Target, a type II toxin-antitoxin system HicB family antitoxin: MRKLTCYAWGRPGDWEAICVDYDLPAQGETLDEVRRELADAVDTYLEYVADLPASERQAFLNRKAPLSLRLRLSLESKASQVLTALRLTSDRGGLARARFVVTPTA

Starting design, a 67-residue minibinder: MSRREIYELYFEIMREIFREASAESEAILAKGGGPEAIAREAEVRRESRRLMQEVKRIFREALAAAS

Co-folded model of the target and the binder:
């Protein structure tokens, strides 16, 4: 089982997510919806990759989101966890953030 | 258009929509984080979601026609 690192952020009605391991974005109205959309995008991507010649598969399996984006999302997720743990008030924008793992179905 | 071309175009278009919306959102917020900037940034995200939903619908139709 491969664990894929994903991030989501949003406000009620307007959520975005990305799987940084394959650079796959998704959108949804709720956190649950955007998680499902992202899992579906991952499954679609891996279904496509499985149909490729073996020599071409690694390029797609190693196609990560840009490093700067991965670092930014990681830092923002950690900062959000720290503020929540300290029970500090939310700052401007009111964005909720989540880090989660997707496990491909096959 | 082949199934392979349909898949690859889909992934690249979705990535481009995401990156363009992210860049626009960042530019808006760099000028300030007041209520007007937040509202404009929300509009960018709503348009990005609309575009991604449309592209996903087109992708499903294209795959069905190709199979």

The binder laid two helices across a mixed surface. Its first helix ran from the target's helical T44, Y45 and Y48, past D23 and R63, to strand residues W9, I18 and P25. Its second faced target R11, D14, E16 and Q27 and reached E37. Every structure and binding outcome here was computed, not measured. Each mutant was compared with the template, the best design up to that point.

The first mutant changed R to K at position 19, A to L at 42 and R to K at 49. The model said this greatly weakened the interface. Binder R19 had formed a salt bridge with target D23, and binder R49 with target D14. Neither lysine kept its bridge, although K49 still hydrogen-bonded to the backbone of target G13, while L42 added almost no contact. Charge alone apparently could not replace arginine's reach and broad guanidinium group.

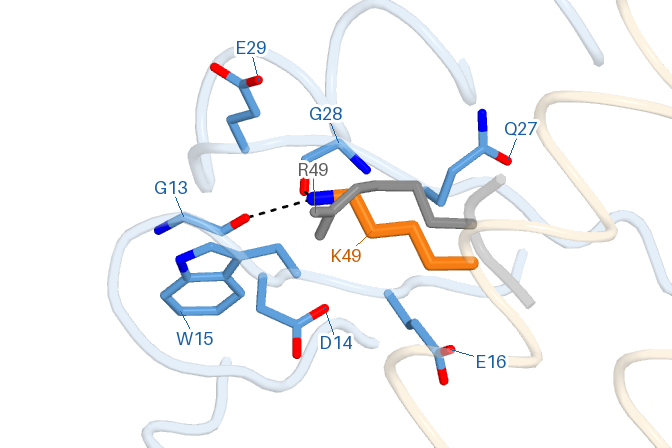
R to K at 49 near target G13, D14 and Q27, with the old side chain gray, the new one orange and target residues blue. Only one of the repeated predictions is pictured each time, with dashes for its possible hydrogen bonds; the text follows the consensus of the predictions, so the two can differ.

With R to N at position 19, R to S at 46 and S to H at 48, the target was predicted to find the binder a looser partner. The short, neutral N19 gave up the bridge to target D23, and H48 lost serine's hydrogen bond to target Q27. Position 46 only grazed target D14 with either residue, so the two lost polar links were the likelier cause.

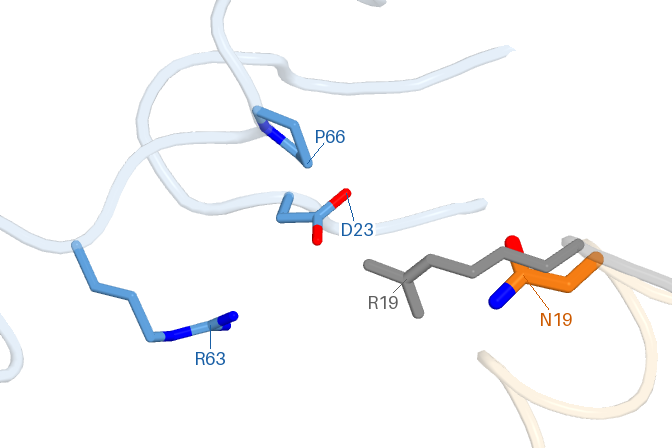
R to N at 19, with target D23, R63 and P66.

Changing E to P at position 41 and R to L at 46 likely disfavored complex formation. Proline removed the salt bridge to target R11 and, lacking a backbone NH, may also have strained the second helix. L46 made no lasting contact where arginine had brushed target D14.

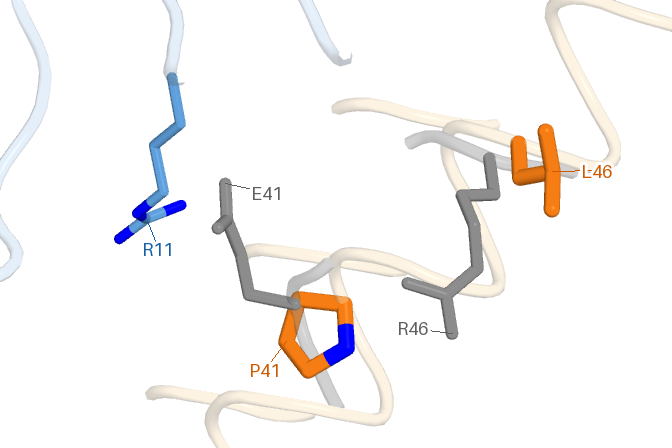
E to P at 41 and R to L at 46, with target R11.

Next came R to E at position 4, I to L at 38 and R to Q at 49, which the model said weakened the interface. Binder R4 had paired with target E56 and hydrogen-bonded to target Y48; glutamate lost both and put like charges together. Q49 still lay against target Q27 but no longer engaged D14 or the G13 backbone. Position 38 stayed marginal.

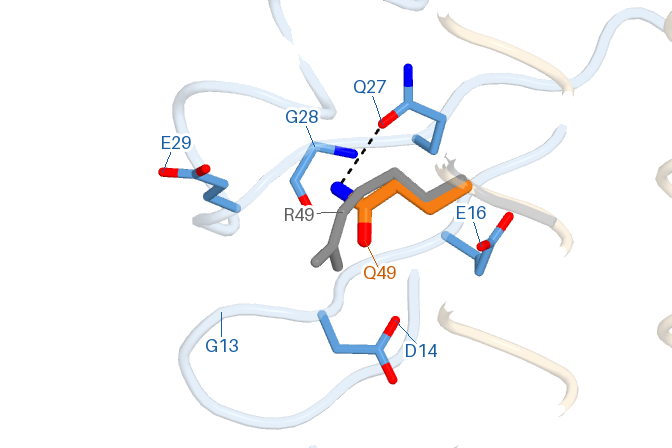
R to Q at 49, with target G13, D14 and Q27.

Given L to T at position 9 and E to D at 41, the binder was expected to be a tighter partner. Position 9 had no lasting target contact before or after. D41 kept the bridge to target R11 with a side chain one carbon shorter, and binder I38 now packed against that arginine too. The shorter acid may have drawn R11 closer, though the changes were not separated. This mutant became the template.

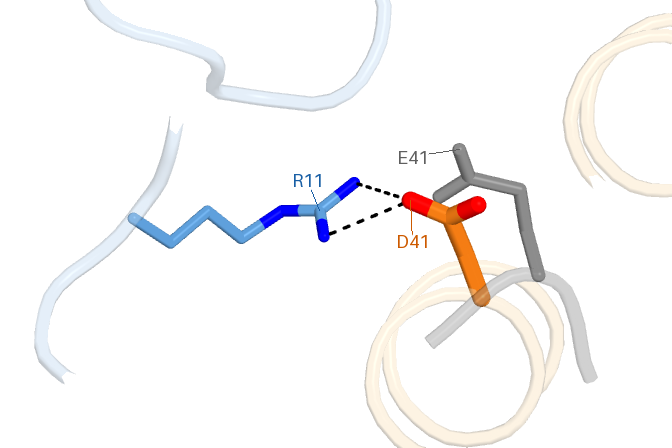
E to D at 41, with target R11.

S to L at position 22 with A to S at 42 likely favored complex formation. Serine 22 had hardly reached target E16, whereas leucine found a hydrophobic partner in target L69. At 42, the new hydroxyl turned a glancing contact into a hydrogen bond with target R11. Either could have helped, and both were carried forward.

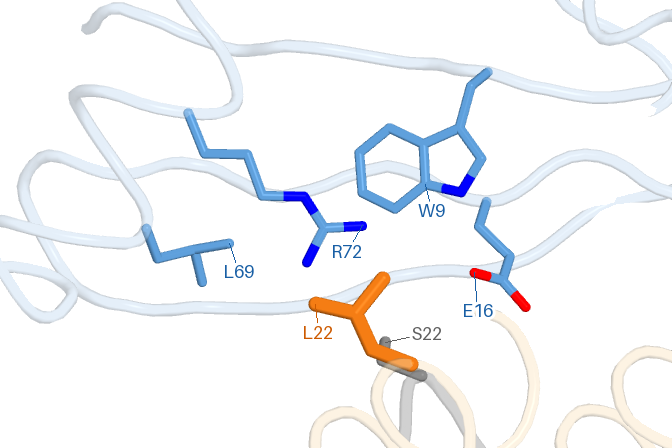
S to L at 22, with target W9, E16, L69 and R72.

The following mutant had R to D at position 15, E to Q at 26 and I to E at 38, and the model scored its interface as far weaker. Binder R15 had bridged to target D23 and hydrogen-bonded to the backbone of target Y22 and D23. Aspartate lost all of that and set one acid beside another. Q26 reduced a salt bridge with target R72 to a hydrogen bond. New backbone hydrogen bonds from E38 to target R11 and G94 evidently did not compensate.

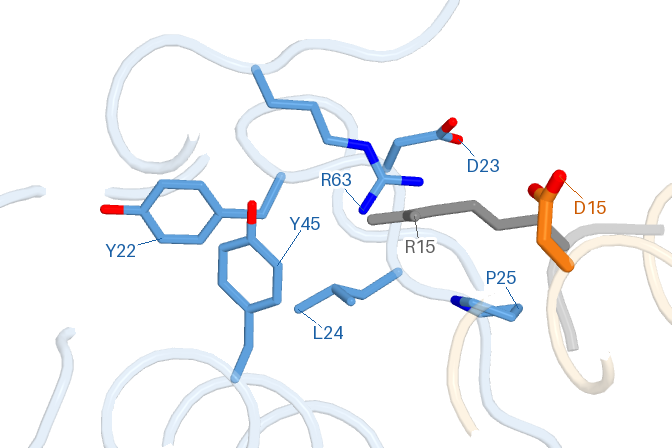
R to D at 15, with target Y22, D23 and R63.

With R to L at position 4, R to N at 15 and R to K at 45, the target was predicted to find an essentially unchanged partner. L4 traded the bridge to target E56 for wider packing on Y48, D51 and L52. N15 held only a hydrogen bond to the target D23 backbone, but no longer put a positive charge near target R63. K45 preserved the bridge to target E16. So R15 was replaceable in this company, perhaps because gains offset losses. The template stayed.

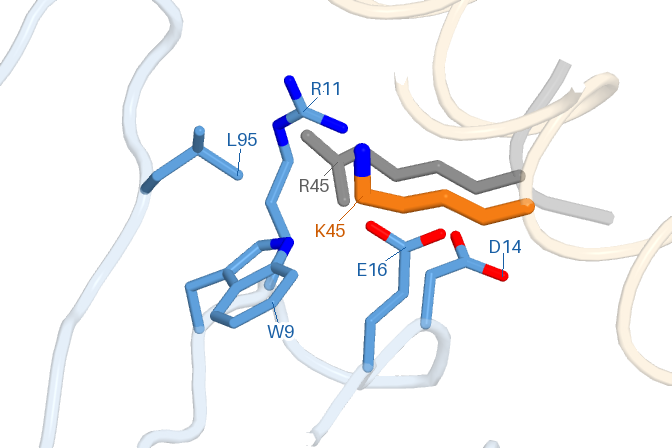
R to K at 45, with target R11, D14 and E16.

R to K at position 4, E to D at 26 and I to E at 58 likely favored the complex. K4 kept the bridge to target E56 without arginine's packing on Y48, D26 kept the bridge to target R72, and position 58 remained out of contact. Elsewhere, binder M14 settled on target P25 and binder R46 paired with target D14, while binder L22 left target L69. Those indirect gains may have mattered, but no single change could be credited. All three entered the template.

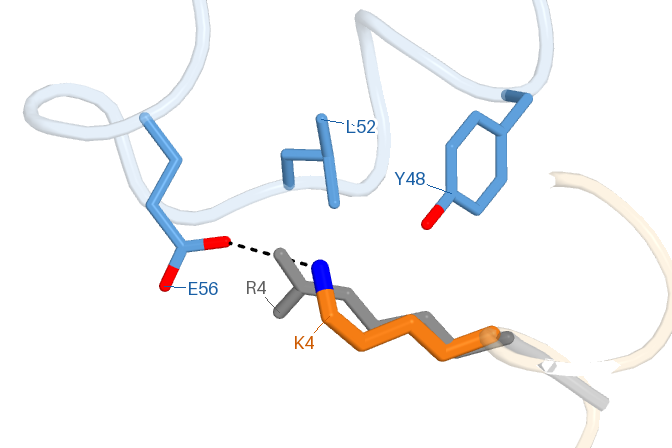
R to K at 4, with target Y48, L52 and E56.

For R to D at position 15 with R to T at 19, the model gave a much weaker interface. Both binder arginines had bridged to target D23. Now D15 faced it with the same charge and T19 made no lasting contact, losing the packing on target P66 as well. Binder E12 also lost its bridge to target R63, so the disruption spread across this charged patch.

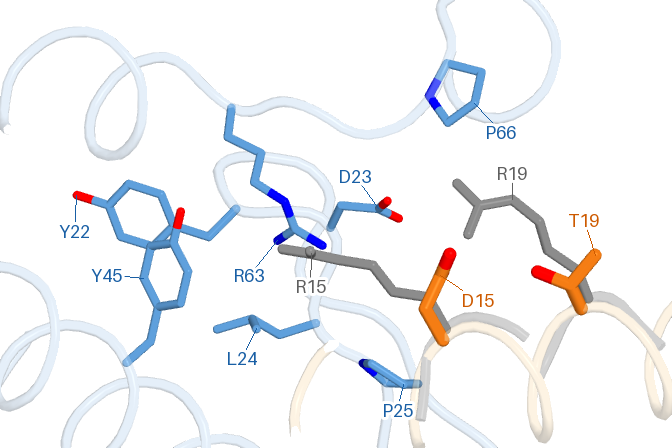
R to D at 15 and R to T at 19, with target D23, R63 and P66.

Putting in R to H at position 3 and K to Y at 4 was expected to make a looser partner. Binder R3 had only skimmed target D51, and histidine lost even that. The tyrosine packed against target Y48 but gave up the bridge to E56, apparently a poor trade.

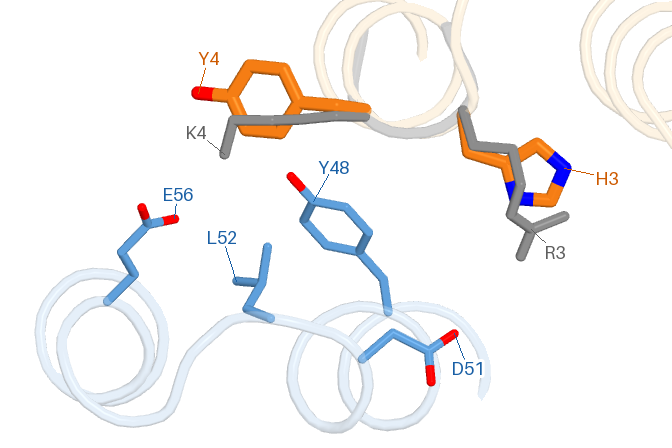
K to Y at 4 and R to H at 3, with target Y48, D51 and E56.

S to T at position 42 with F to M at 59 likely left complex formation unaffected. Threonine kept a hydroxyl but not the hydrogen bond to target R11, and the flexible methionine packed on target Y48 where phenylalanine had met T44. Binder R3 gained a bridge to target D51 as binder K4 lost its own to E56. The exchanges seemed to balance, and neither change was kept.

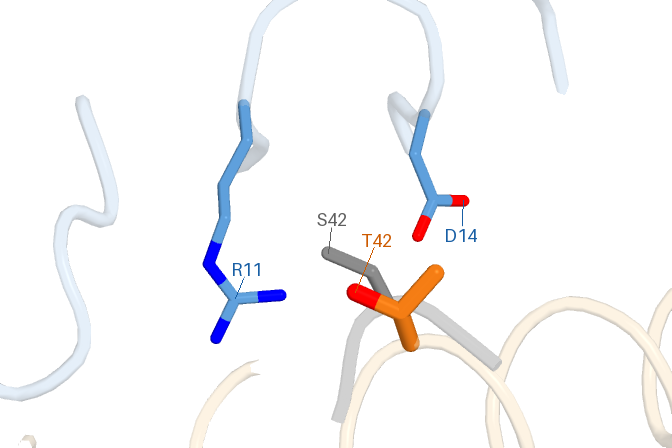
S to T at 42, with target R11 and D14.

Then came F to H at position 11 and A to L at 30, which the model said weakened the interface severely. Binder F11 had packed against both target Y45 and Y48; the smaller, more polar histidine reached only Y45. Binder E8 also lost its hydrogen bond and packing with target Y48. Position 30 gave up just a faint touch on target R92, so the disturbed aromatic cluster was the more plausible cause.

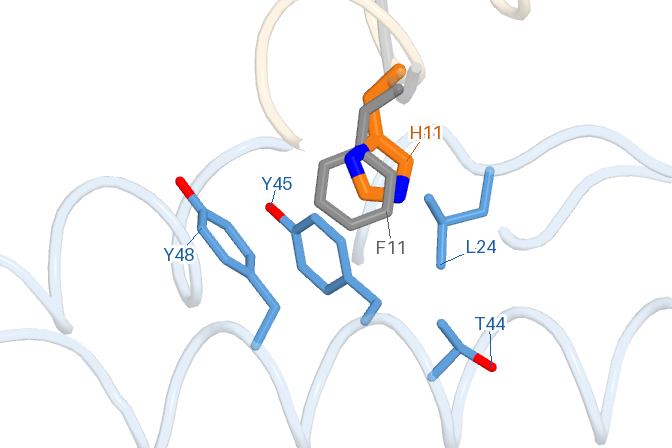
F to H at 11, with target T44, Y45 and Y48.

With K to Y at position 4 and L to I at 29, the target was predicted to bind more loosely. Tyrosine packed on target Y48 and L52, again at the cost of the E56 bridge, and the β-branched I29 lost leucine's contact with target G93. Since leucine at 4 had been tolerated without that bridge, tyrosine's bulk may have contributed as well as its lack of charge.

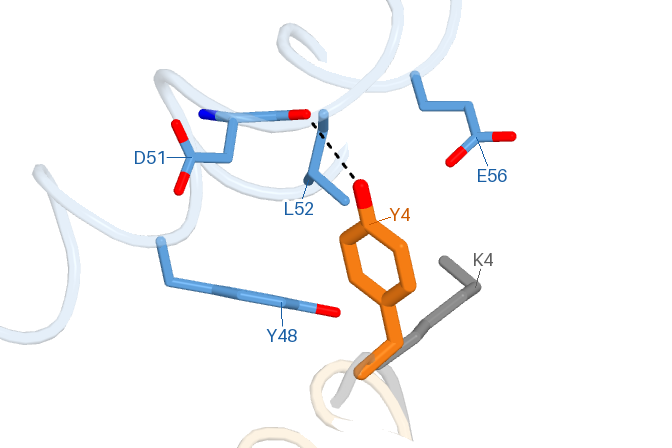
K to Y at 4, with target Y48, L52 and E56.

K to R at position 4, I to L at 38 and M to E at 52 likely disfavored the complex. R4 kept the bridge to target E56 and added packing on Y48 and L52, so its contacts did not explain the decline. L38, however, largely withdrew from target R11 and G93. E52 still touched target Q27 but lost methionine's packing on P25, a nonpolar ring poorly suited to a carboxylate.

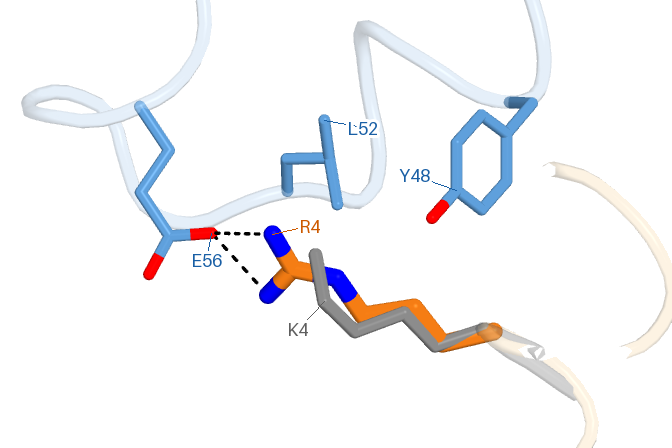
K to R at 4, with target Y48, L52 and E56.

Another mutant combined R to Q at position 15, L to K at 22 and G to Q at 33, and the modelled interface was far weaker. Q15 hydrogen-bonded to target D23 but lost the salt bridge and the bond to the Y22 backbone. L22 had been packing on target R72; lysine moved onto target W9 and placed a positive charge near that arginine. Q33 gained packing on target G93. With asparagine tolerated at 15 earlier, the repulsion at 22 may have carried much of the cost.

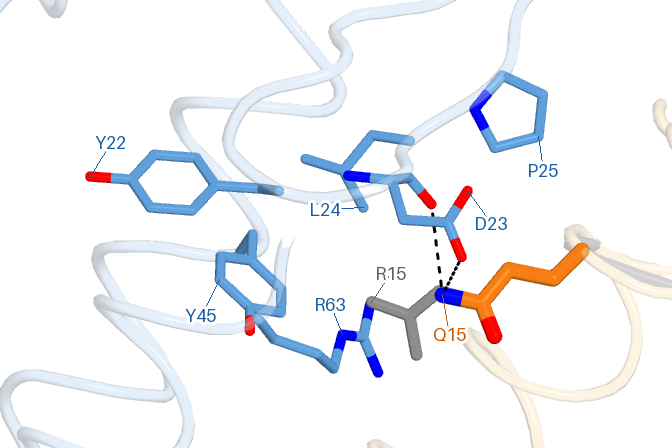
R to Q at 15, with target Y22, D23 and R63.

With Y to A at position 7, D to E at 26 and R to S at 46, the binder was expected to be a much looser partner. A7 still touched target Y48, but with a methyl group in place of a ring, and binder E8 lost its hold on that tyrosine. The longer E26 kept the bridge to target R72 but came close to target E76. S46 dropped the bridge to target D14. Any of the three could have hurt.

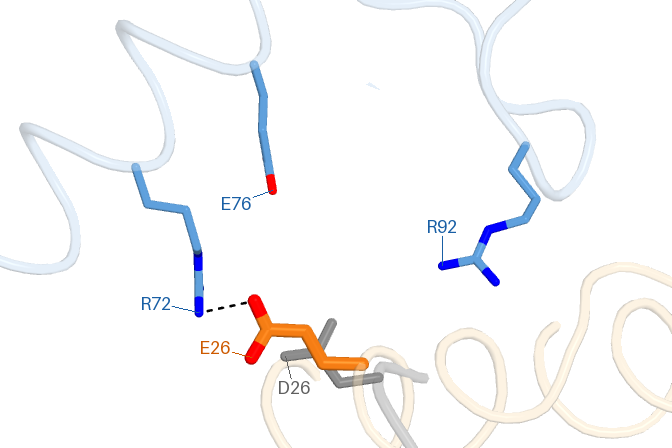
D to E at 26, with target R72, E76 and R92.

L to Q at position 29 with I to E at 38 likely made little difference to complex formation. Both positions lost their packing on target G93, and E38 lay against target R11 without forming a salt bridge. Binder R45 switched its bridge from target E16 to D14 as binder R49 let go of D14, suggesting that these charges could swap partners. The template was retained.

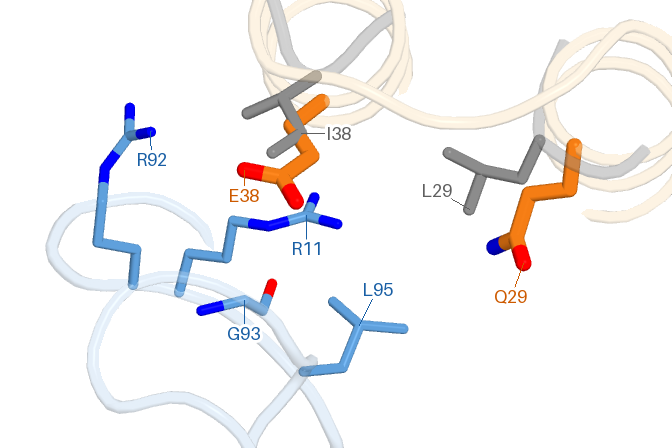
I to E at 38 and L to Q at 29, with target R11, R92 and G93.

For A to D at position 30 with S to L at 48, the model left the interface about as strong as before. D30 made a new salt bridge to target R92, while L48 exchanged the hydrogen bond to target Q27 for packing on E16, and binder R46 lost its bridge to target D14. An added ion pair brought no net gain here, and the changes were not kept.

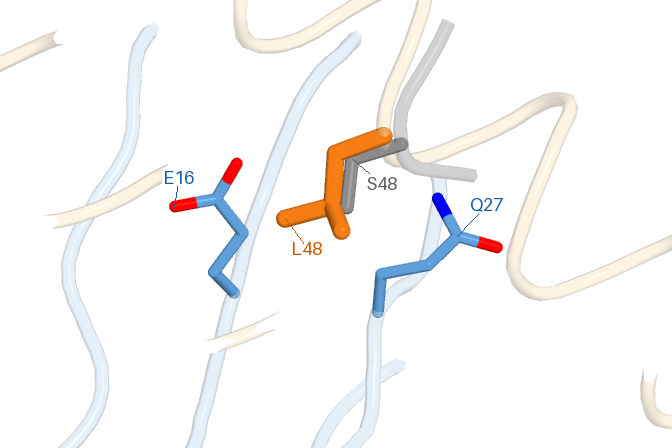
S to L at 48, with target E16 and Q27.

The best design overall was therefore the template carrying K4, T9, L22, D26, D41, S42 and E58. It was predicted to bind far better than the start, with a confidently modelled interface.

Final design: MSRKEIYETYFEIMREIFREALAESDAILAKGGGPEAIARDSEVRRESRRLMQEVKREFREALAAAS

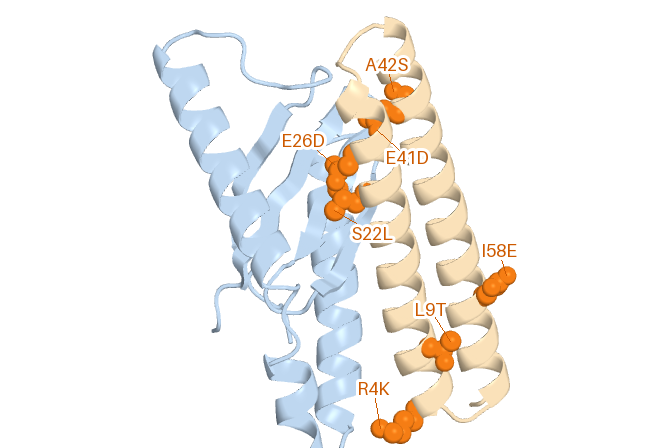
The final complex, with the target pale blue, the binder pale orange and side chains that differ from the start as orange spheres.

Since every mutant combined changes, the lessons for single positions are inferences. The predictions favored a nonpolar core, with binder Y7 and F11 on the target's Y48 and Y45, F18 on its W9, I18 and P25, and M14 and M52 also on P25. Around that core they favored matched charges: binder R15 and R19 at target D23, K4 at target E56, and R45, R46 and R49 toward target D14 and E16. The target's arginines were best served by short polar side chains, with binder D41 and S42 at R11 and D26 at R72, and with binder I38 and L22 packing alongside.

The predictions argued against an acid at binder position 4 or 15, tyrosine at 4, lysine at 22 and proline at 41. They also disfavored mutants that shrank the aromatics at 7 or 11, put an acid at 52, or replaced the arginine at 19, 46 or 49, even with lysine at 19 and 49. Binder positions 29, 30 and 59 looked more forgiving.